Interviewer: The target is a biotin/lipoyl-containing protein from Intrasporangium, possibly just one domain of it: MPRETLRRTPTARRLPAHVSGGAGAAGASRAADSTDRRVTAPFAGIVVPVVRVGDDVTPGQVVATIEAIKMEAAIMSPWAGTVARLVVAAHQPVEGGDVIAELR

The starting design is a 93-residue minibinder: GDDDVEIPLGEGDNPQYRFPAIRYRLDDDDKKNEKKIIRKAIKIGKKQLKNYFPDSPNLEKLLSSLRARIERKKDGGKEYLDFQFSAPDIDAQ

In silico complex, binder last:
């Protein structure tokens, strides 16, 4: 029987756990090192990424779709960059403002 | 519909910054409330801009420059309002 789920724990929002960095992080958020560009959800809904880590994106390029009651959206990157991290799994519920992807 | 995402353009604007394209499905009852639906979508666009640039010294200017292109579309027998947002002065300042 195939494993039905190796359950991908939905990526918790992660609020955060103590992201390294602490206070200085507030300013730069130490985002990580080199990028502070985060693509976020415009409202609560179910998100499906359409890019992969390593993909190059241009401004206006869709990085995920999101669906809610009566609304759906293409979540676009406001910047050019390369996808450094996908924060969400496919079909993951998110809240408005949650990070979907980080670009470098 | 169109392409996955239509590139929104304000008149004579640069499209350096784009928000998510939002598609709102219009039922028959919603057509009486289009202004309310438009205001809701614009509020989402402004909130998204704030989320992207929370510490920008230009945030108030960006919010006041936010533009929305609004188009009525039919797709698959259903009717929609499509919203595409832009803010011409992102990072240019």
């Amino acid at each position: 029987m195939p494993r039905e789920t190796l359950r991908r724990t939905p990526t918790a929002r992660r609020l955060p756990a103590h992201v390294s960095g602490g206070a200085g992080a507030a300013g730069a958020s130490r985002a990580a090192d080199s990028t502070d560009r985060r693509v976020t959800a415009p409202f609560a809904g179910i998100v499906v990424p359409v890019v992969r880590v390593g993909d190059d994106v241009t401004p206006g390029q869709v990085v995920a779709t999101i669906e809610a009651i009566k609304m759906e959206a293409a979540i676009m990157s406001p910047w050019a960059g390369t996808v450094a991290r996908l924060v969400v799994a496919a079909h993951q519920p998110v809240e408005g403002g949650d990070v979907i992807a980080e670009l470098r | 519909g169109d392409d996955d995402v239509e590139i929104p353009l304000g008149e004579g604007d640069n499209p350096q910054y784009r928000f998510p394209a939002i598609r709102y499905r219009l039922d028959d009852d919603d057509k009486k409330n289009e202004k309310k639906i438009i205001r809701k979508a614009i509020k989402i666009g402004k909130k998204q801009l704030k989320n992207y640039f929370p510490d920008s010294p230009n945030l108030e200017k960006l919010l006041s420059s936010l533009r929305a292109r609004i188009e009525r579309k039919k797709d698959g027998g259903k009717e929609y309002l499509d919203f595409q947002f832009s803010a011409p002065d992102i990072d240019a300042q």

Where do they meet?

Designer: The binder's first strand pairs with the target's backbone at K70, E72 and A74. Binder D27 and D30 form salt bridges with target K70. From the binder's first helix, I44 rests against target P42, F43 and M71, Q48 hydrogen-bonds to target T40, and Y52 reaches target V39, P78 and W79. These structures and all the binding effects are predictions, however plausible, and none is measured.

Interviewer: Take the binder mutations D to E at position 4 and L to F at position 9, both at loop residues with no lasting hold on the target. Do they weaken the interaction?

Designer: No, it is predicted to tighten, making this the best design so far. Neither new side chain settles on the target, but the binder moves and its R18 gains target P59 and P78, including a hydrogen bond to the P78 backbone. The benefit may be indirect, and neither mutation can be credited alone.

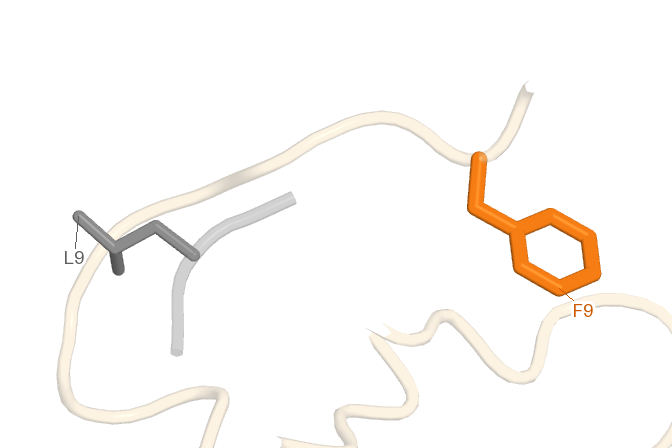
L to F at position 9, with the old binder superimposed on the new and no target residue near enough to draw; close-ups show old side chains gray, new ones orange and target residues blue. These views use one predicted model apiece and draw its polar contacts as dashes; only those that persist from model to model count as bonds in the text.

Interviewer: Suppose we add I to L at position 22 and Y to N at position 52. Strand residue I22 grazes target F43, M71, E72 and A73, while Y52 lies against V39, P78 and W79 and hydrogen-bonds to the T40 backbone. Would this be a poorer binder?

Designer: Yes, a far poorer one in the prediction. L22 nestles against target F43 and M71, and N52 hydrogen-bonds to T40, but the ring's packing disappears, as do binder R18's new contacts. A small amide probably cannot cover that nonpolar patch, though position 22 may share the blame.

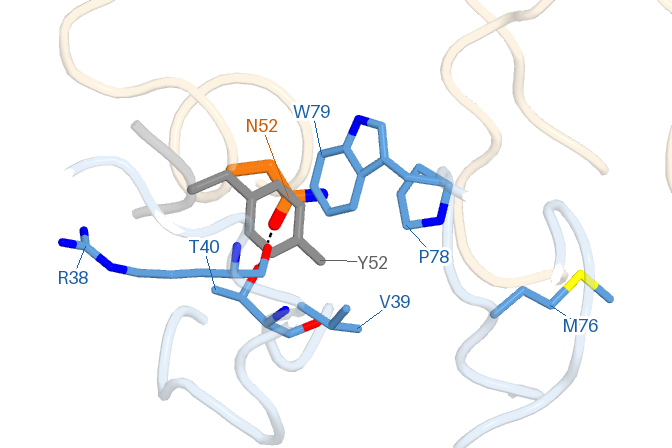
Y to N at position 52, with target R38, V39, T40, M76, P78 and W79.

Interviewer: Binder P20, at the start of the pairing strand, contacts target P42. Does P to L at position 20 impair binding?

Designer: No, predicted binding improves greatly, and this becomes the best design so far. L20 still meets target P42, with the binder in a different pose. Leucine offers a flexible nonpolar side chain and the backbone NH that proline lacks, so it may suit both this surface and the strand better.

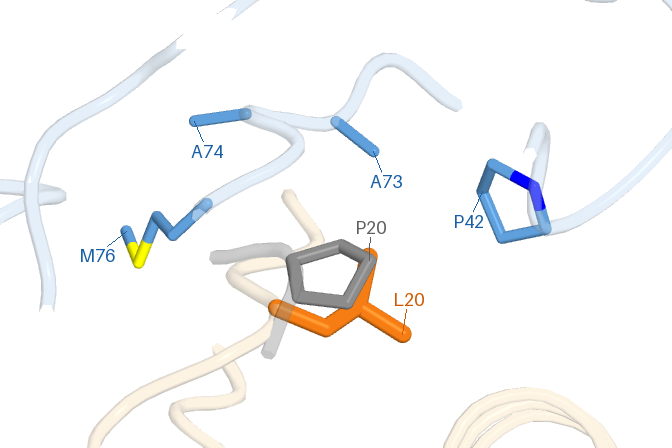
P to L at position 20, old binder superimposed on the new, with target P42, A73, A74 and M76.

Interviewer: Binder A21 makes a backbone hydrogen bond with target A74. Is A to Y at position 21 an upgrade?

Designer: No, it's a sideways move in predicted binding. The bond remains, and the ring leans on target A74 to no evident benefit.

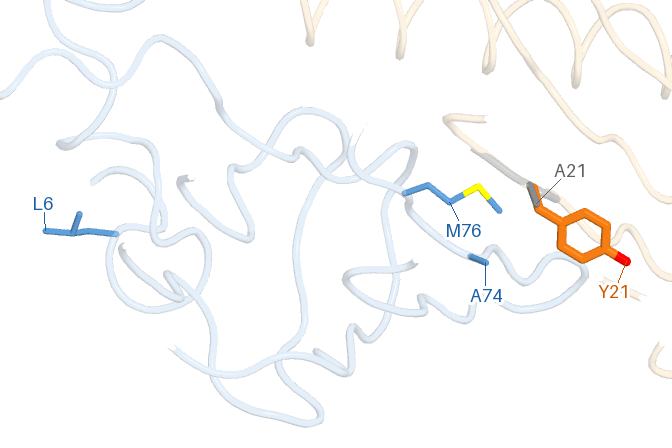
A to Y at position 21, with target L6, A74 and M76.

Interviewer: Does A to D at position 21, putting an acid at that same backbone link, weaken the interaction?

Designer: No, the predicted interaction is essentially unaffected. The binder sits differently, but D21 keeps the bond to target A74 and touches M76.

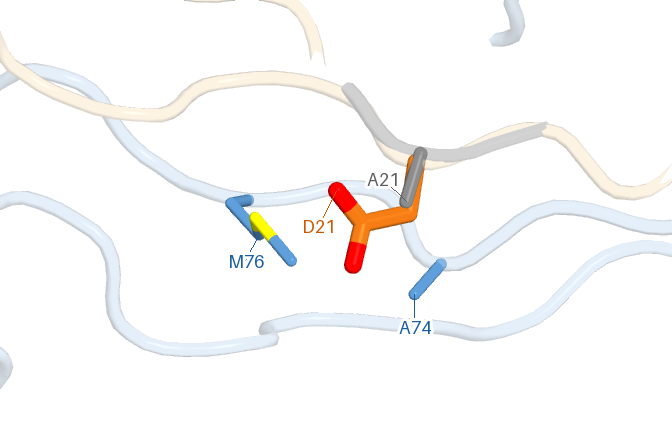
A to D at position 21, old binder superimposed on the new, with target A74 and M76.

Interviewer: Suppose that alanine takes the opposite charge, A to K at position 21. Would the binder be poorer?

Designer: No, it is expected to be about as good as before. K21 also keeps the bond and touches target M76. Small, aromatic, acidic and basic residues all serve, suggesting that the backbone does the work here. Alanine stays.

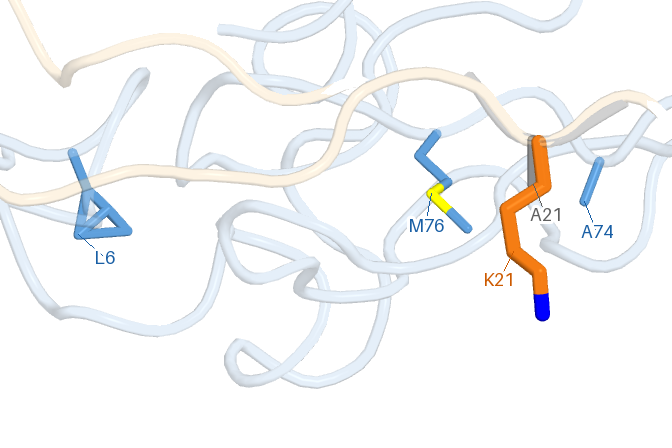
A to K at position 21, with target L6, A74 and M76.

Interviewer: Binder I42, in the first helix, has no regular partner on the target. Does I to K at position 42 impair binding?

Designer: No, modelled binding is left intact. Lysine finds no partner either, so its charge probably has little to act on.

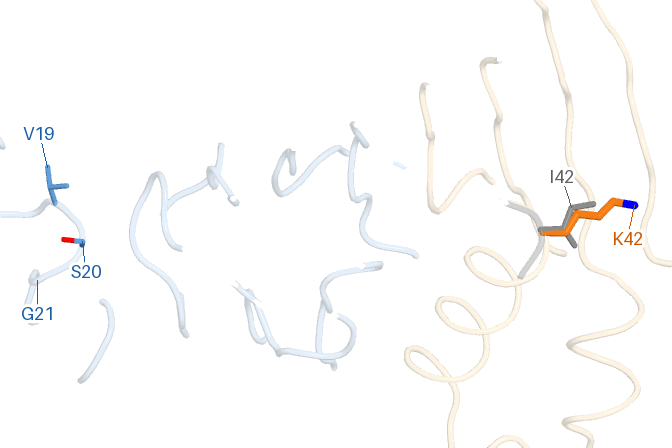
I to K at position 42, with target V19, S20 and G21.

Interviewer: Is A to M at position 68 an upgrade? That alanine, on the binder's second strand, doesn't engage the target.

Designer: No, the prediction is about level. Methionine stays uninvolved, and although a shift brings binder K40 against target M71, that yields no clear gain.

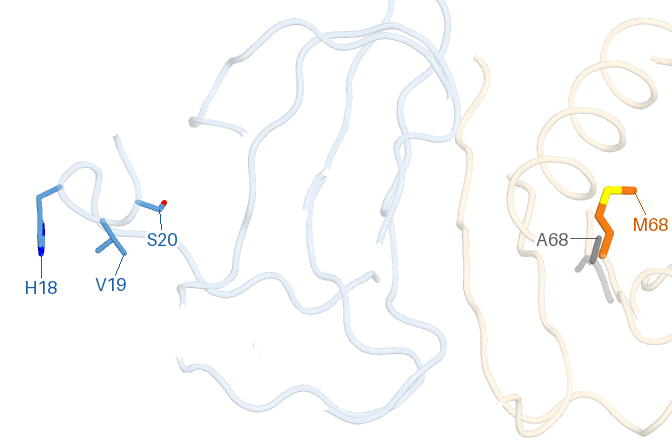
A to M at position 68, with target H18, V19 and S20.

Interviewer: Binder P54 is a loop residue without a stable target contact. Does P to Q at position 54 weaken the interaction?

Designer: No, the computed interaction is much the same. Glutamine forms no lasting contact, and the loop apparently manages without proline's rigidity.

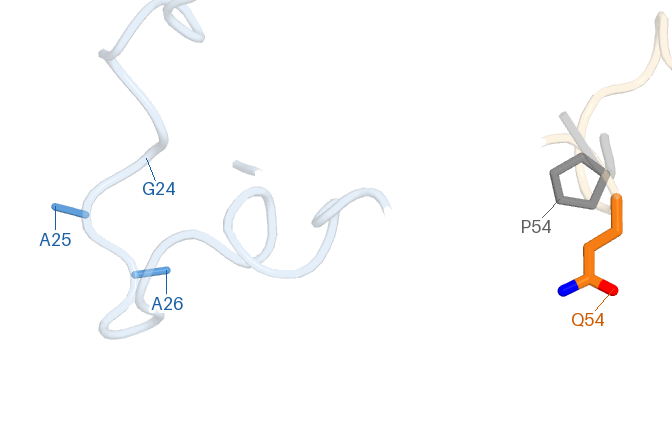
P to Q at position 54, with target G24, A25 and A26.

Interviewer: Suppose we have R to Q at position 69, where the second strand's arginine holds nothing on the target. A poorer binder?

Designer: No, a comparable one by prediction. Glutamine is likewise unpartnered, so the positive charge seems dispensable.

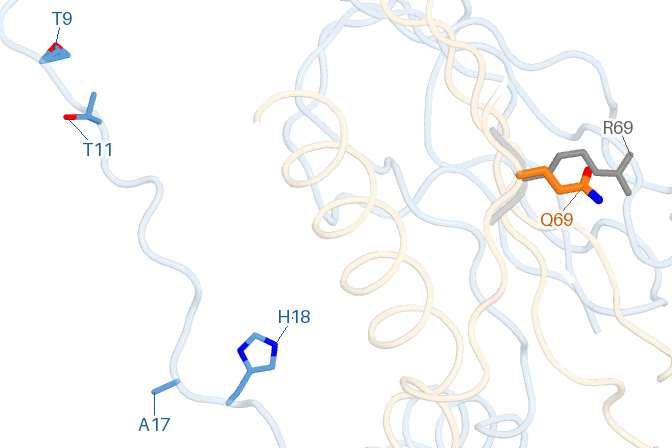
R to Q at position 69, with target T9, T11, A17 and H18.

Interviewer: Does K to Q at position 46 impair binding? This helix lysine makes no consistent contact with the target.

Designer: No, binding is predicted to hold. Nor does glutamine make one, and there is no salt bridge to the target to lose.

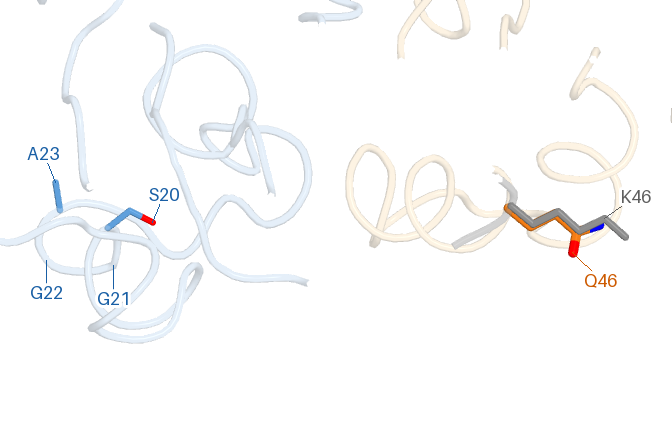
K to Q at position 46, with target S20, G21, G22 and A23.

Interviewer: Back at the binder's unengaged I42, is I to V at position 42 an upgrade?

Designer: No, it's a predicted sideways move. Valine doesn't grip the target either, and like lysine it suggests a tolerant position.

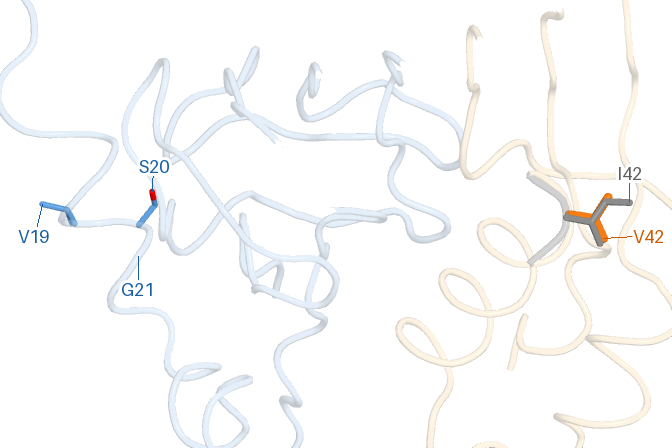
I to V at position 42, with target V19, S20 and G21.

Interviewer: Does R to T at position 69, replacing that unpartnered arginine, weaken the interaction?

Designer: No, it is essentially unchanged in the model. Threonine generally suits strands, but it adds no target contact here.

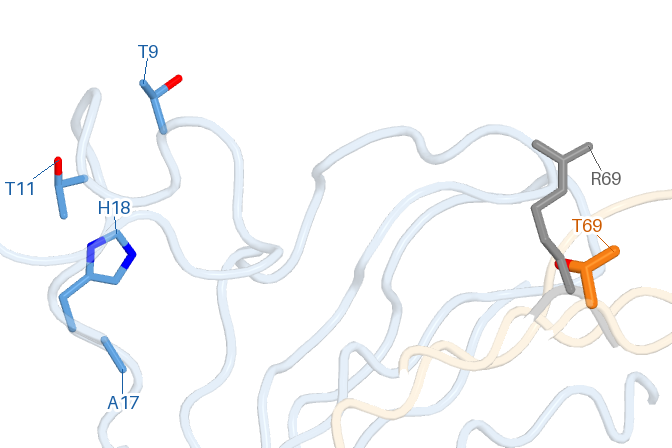
R to T at position 69, with target T9, T11, A17 and H18.

Interviewer: Suppose we combine K to L at position 50, in the helix, with R to M at position 69. Neither original residue holds the target. Would the binder be poorer?

Designer: No, it is predicted to do about as well, though in another pose. Neither replacement engages the target, and nonpolar surface presumably helps little without something to bury it against. None of these neutral mutations is kept.

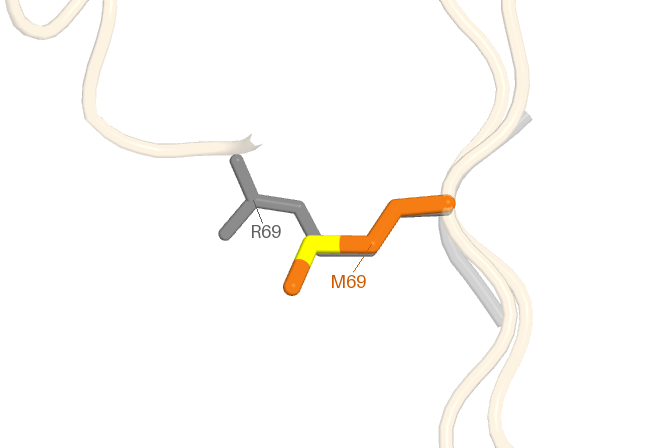
R to M at position 69, old binder superimposed on the new, with no target residue near enough to draw.

Interviewer: Do K to I at position 40 and F to Y at position 85 impair binding? These residues, in the binder's first helix and third strand, have no persistent target contacts.

Designer: Yes, predicted binding is severely impaired. The new residues make none either, but binder I44 loses target P42, F43 and M71. Binder L20 gains target I75 and binder I22 gains F43, apparently too little to compensate. The mutations may disturb how the helix sits, though I can't separate their effects.

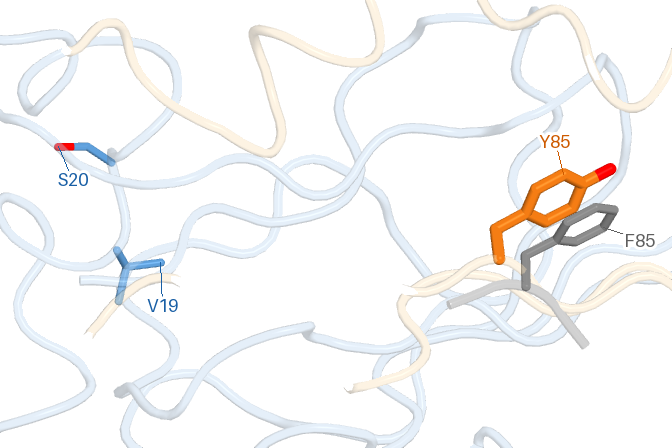
F to Y at position 85, with target V19 and S20.

Interviewer: Binder L20 rests on target P42. Is L to W at position 20 an upgrade?

Designer: No, it's a large predicted downgrade. Tryptophan loses target P42 and only brushes A74 and M76. Binder I22 gains target M71, but binder Y17 and Y52 lose target P59 and R38, respectively. Tryptophan has a backbone NH too, so that alone isn't enough; its ring is probably too bulky to fit as leucine does.

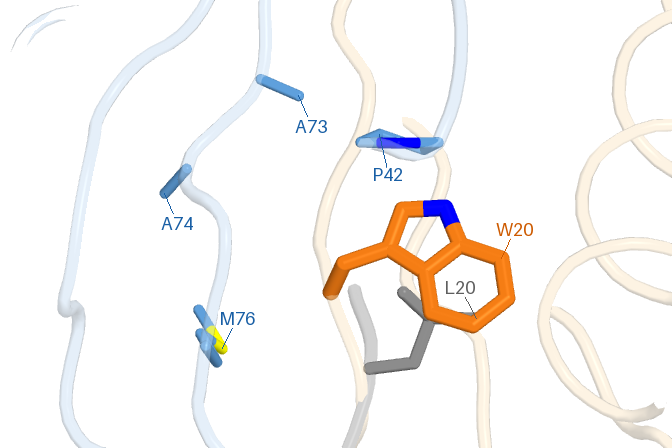
L to W at position 20, with target P42, A73, A74 and M76.

Interviewer: Binder A92, in the last helix, stays off the target. Does A to L at position 92 weaken the interaction?

Designer: No, the model has it tightening, so this is now the best design so far. L92 makes no lasting contact itself, but binder I90 now meets target P78, and binder Q16 replaces Y17 against target P59. Leucine may help by repositioning the binder's tail.

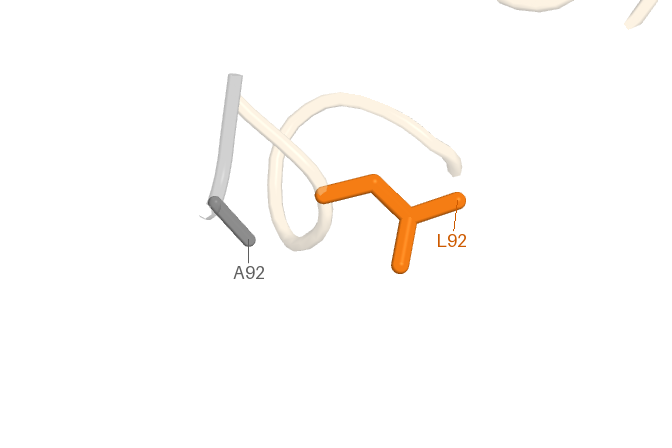
A to L at position 92, with no target residue near enough to draw.

Interviewer: Suppose we add R to Q at position 18. That loop arginine now only skims target G60, M76 and S77. Would the binder be poorer?

Designer: No, its predicted binding is about the same. Glutamine skims the same residues, suggesting the charge matters little in this pose. Arginine stays.

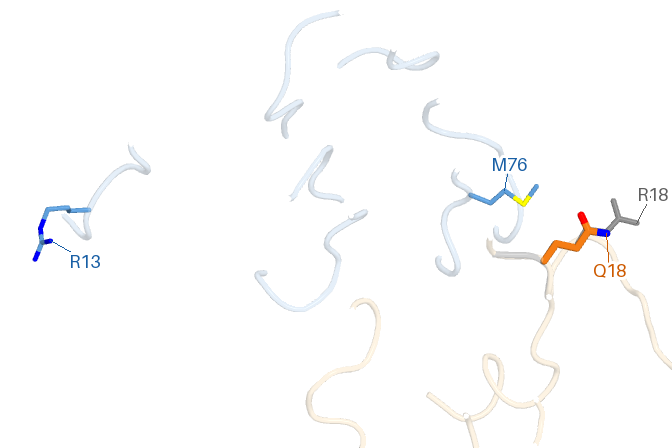
R to Q at position 18, with target R13 and M76.

Interviewer: Which design is best overall?

Designer: The one carrying D to E at position 4, L to F at position 9, P to L at position 20 and A to L at position 92. It is predicted to bind far better than the start, with a confidently modelled interface: GDDEVEIPFGEGDNPQYRFLAIRYRLDDDDKKNEKKIIRKAIKIGKKQLKNYFPDSPNLEKLLSSLRARIERKKDGGKEYLDFQFSAPDIDLQ

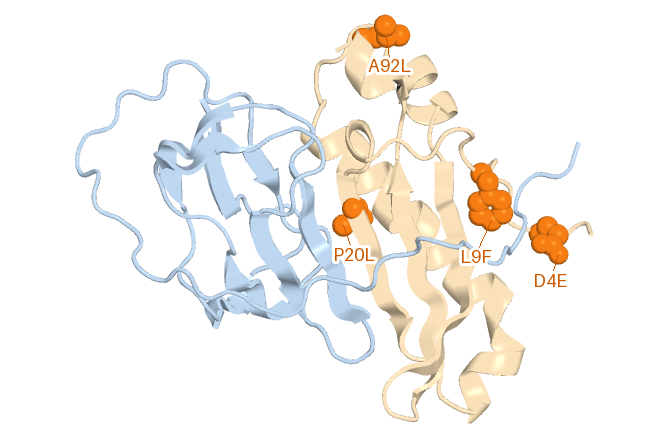
The final complex, with the target pale blue, the binder pale orange and side chains that differ from the start as orange spheres.

Interviewer: So what does this target want from a binder?

Designer: The predictions favor a strand whose backbone pairs with the target's, here binder F19, A21, R23 and R25 with target M76, A74, E72 and K70. Position 21 accepts varied side chains, while position 20 prefers a medium-sized aliphatic one, leucine, against target P42.

They also favor covering the nonpolar patches: binder I44 on target P42, F43 and M71, and the aromatic Y52 and F53 around target P78 and W79, with binder I90 joining at P78. Binder Q48 bonds to target T40, and the acidic D27 and D30 pair with target K70, though these polar residues are never varied. At the edge, binder F9 and Q16 touch target L6 and P59.

Avoid proline or tryptophan at position 20, and be wary of shrinking Y52 or dislodging I44, although both those warnings come from double mutants. The substitutions at binder positions 42, 46, 50, 54, 68 and 69 offer little. Other residues outside the interface can still matter, apparently by changing how the contacting ones sit.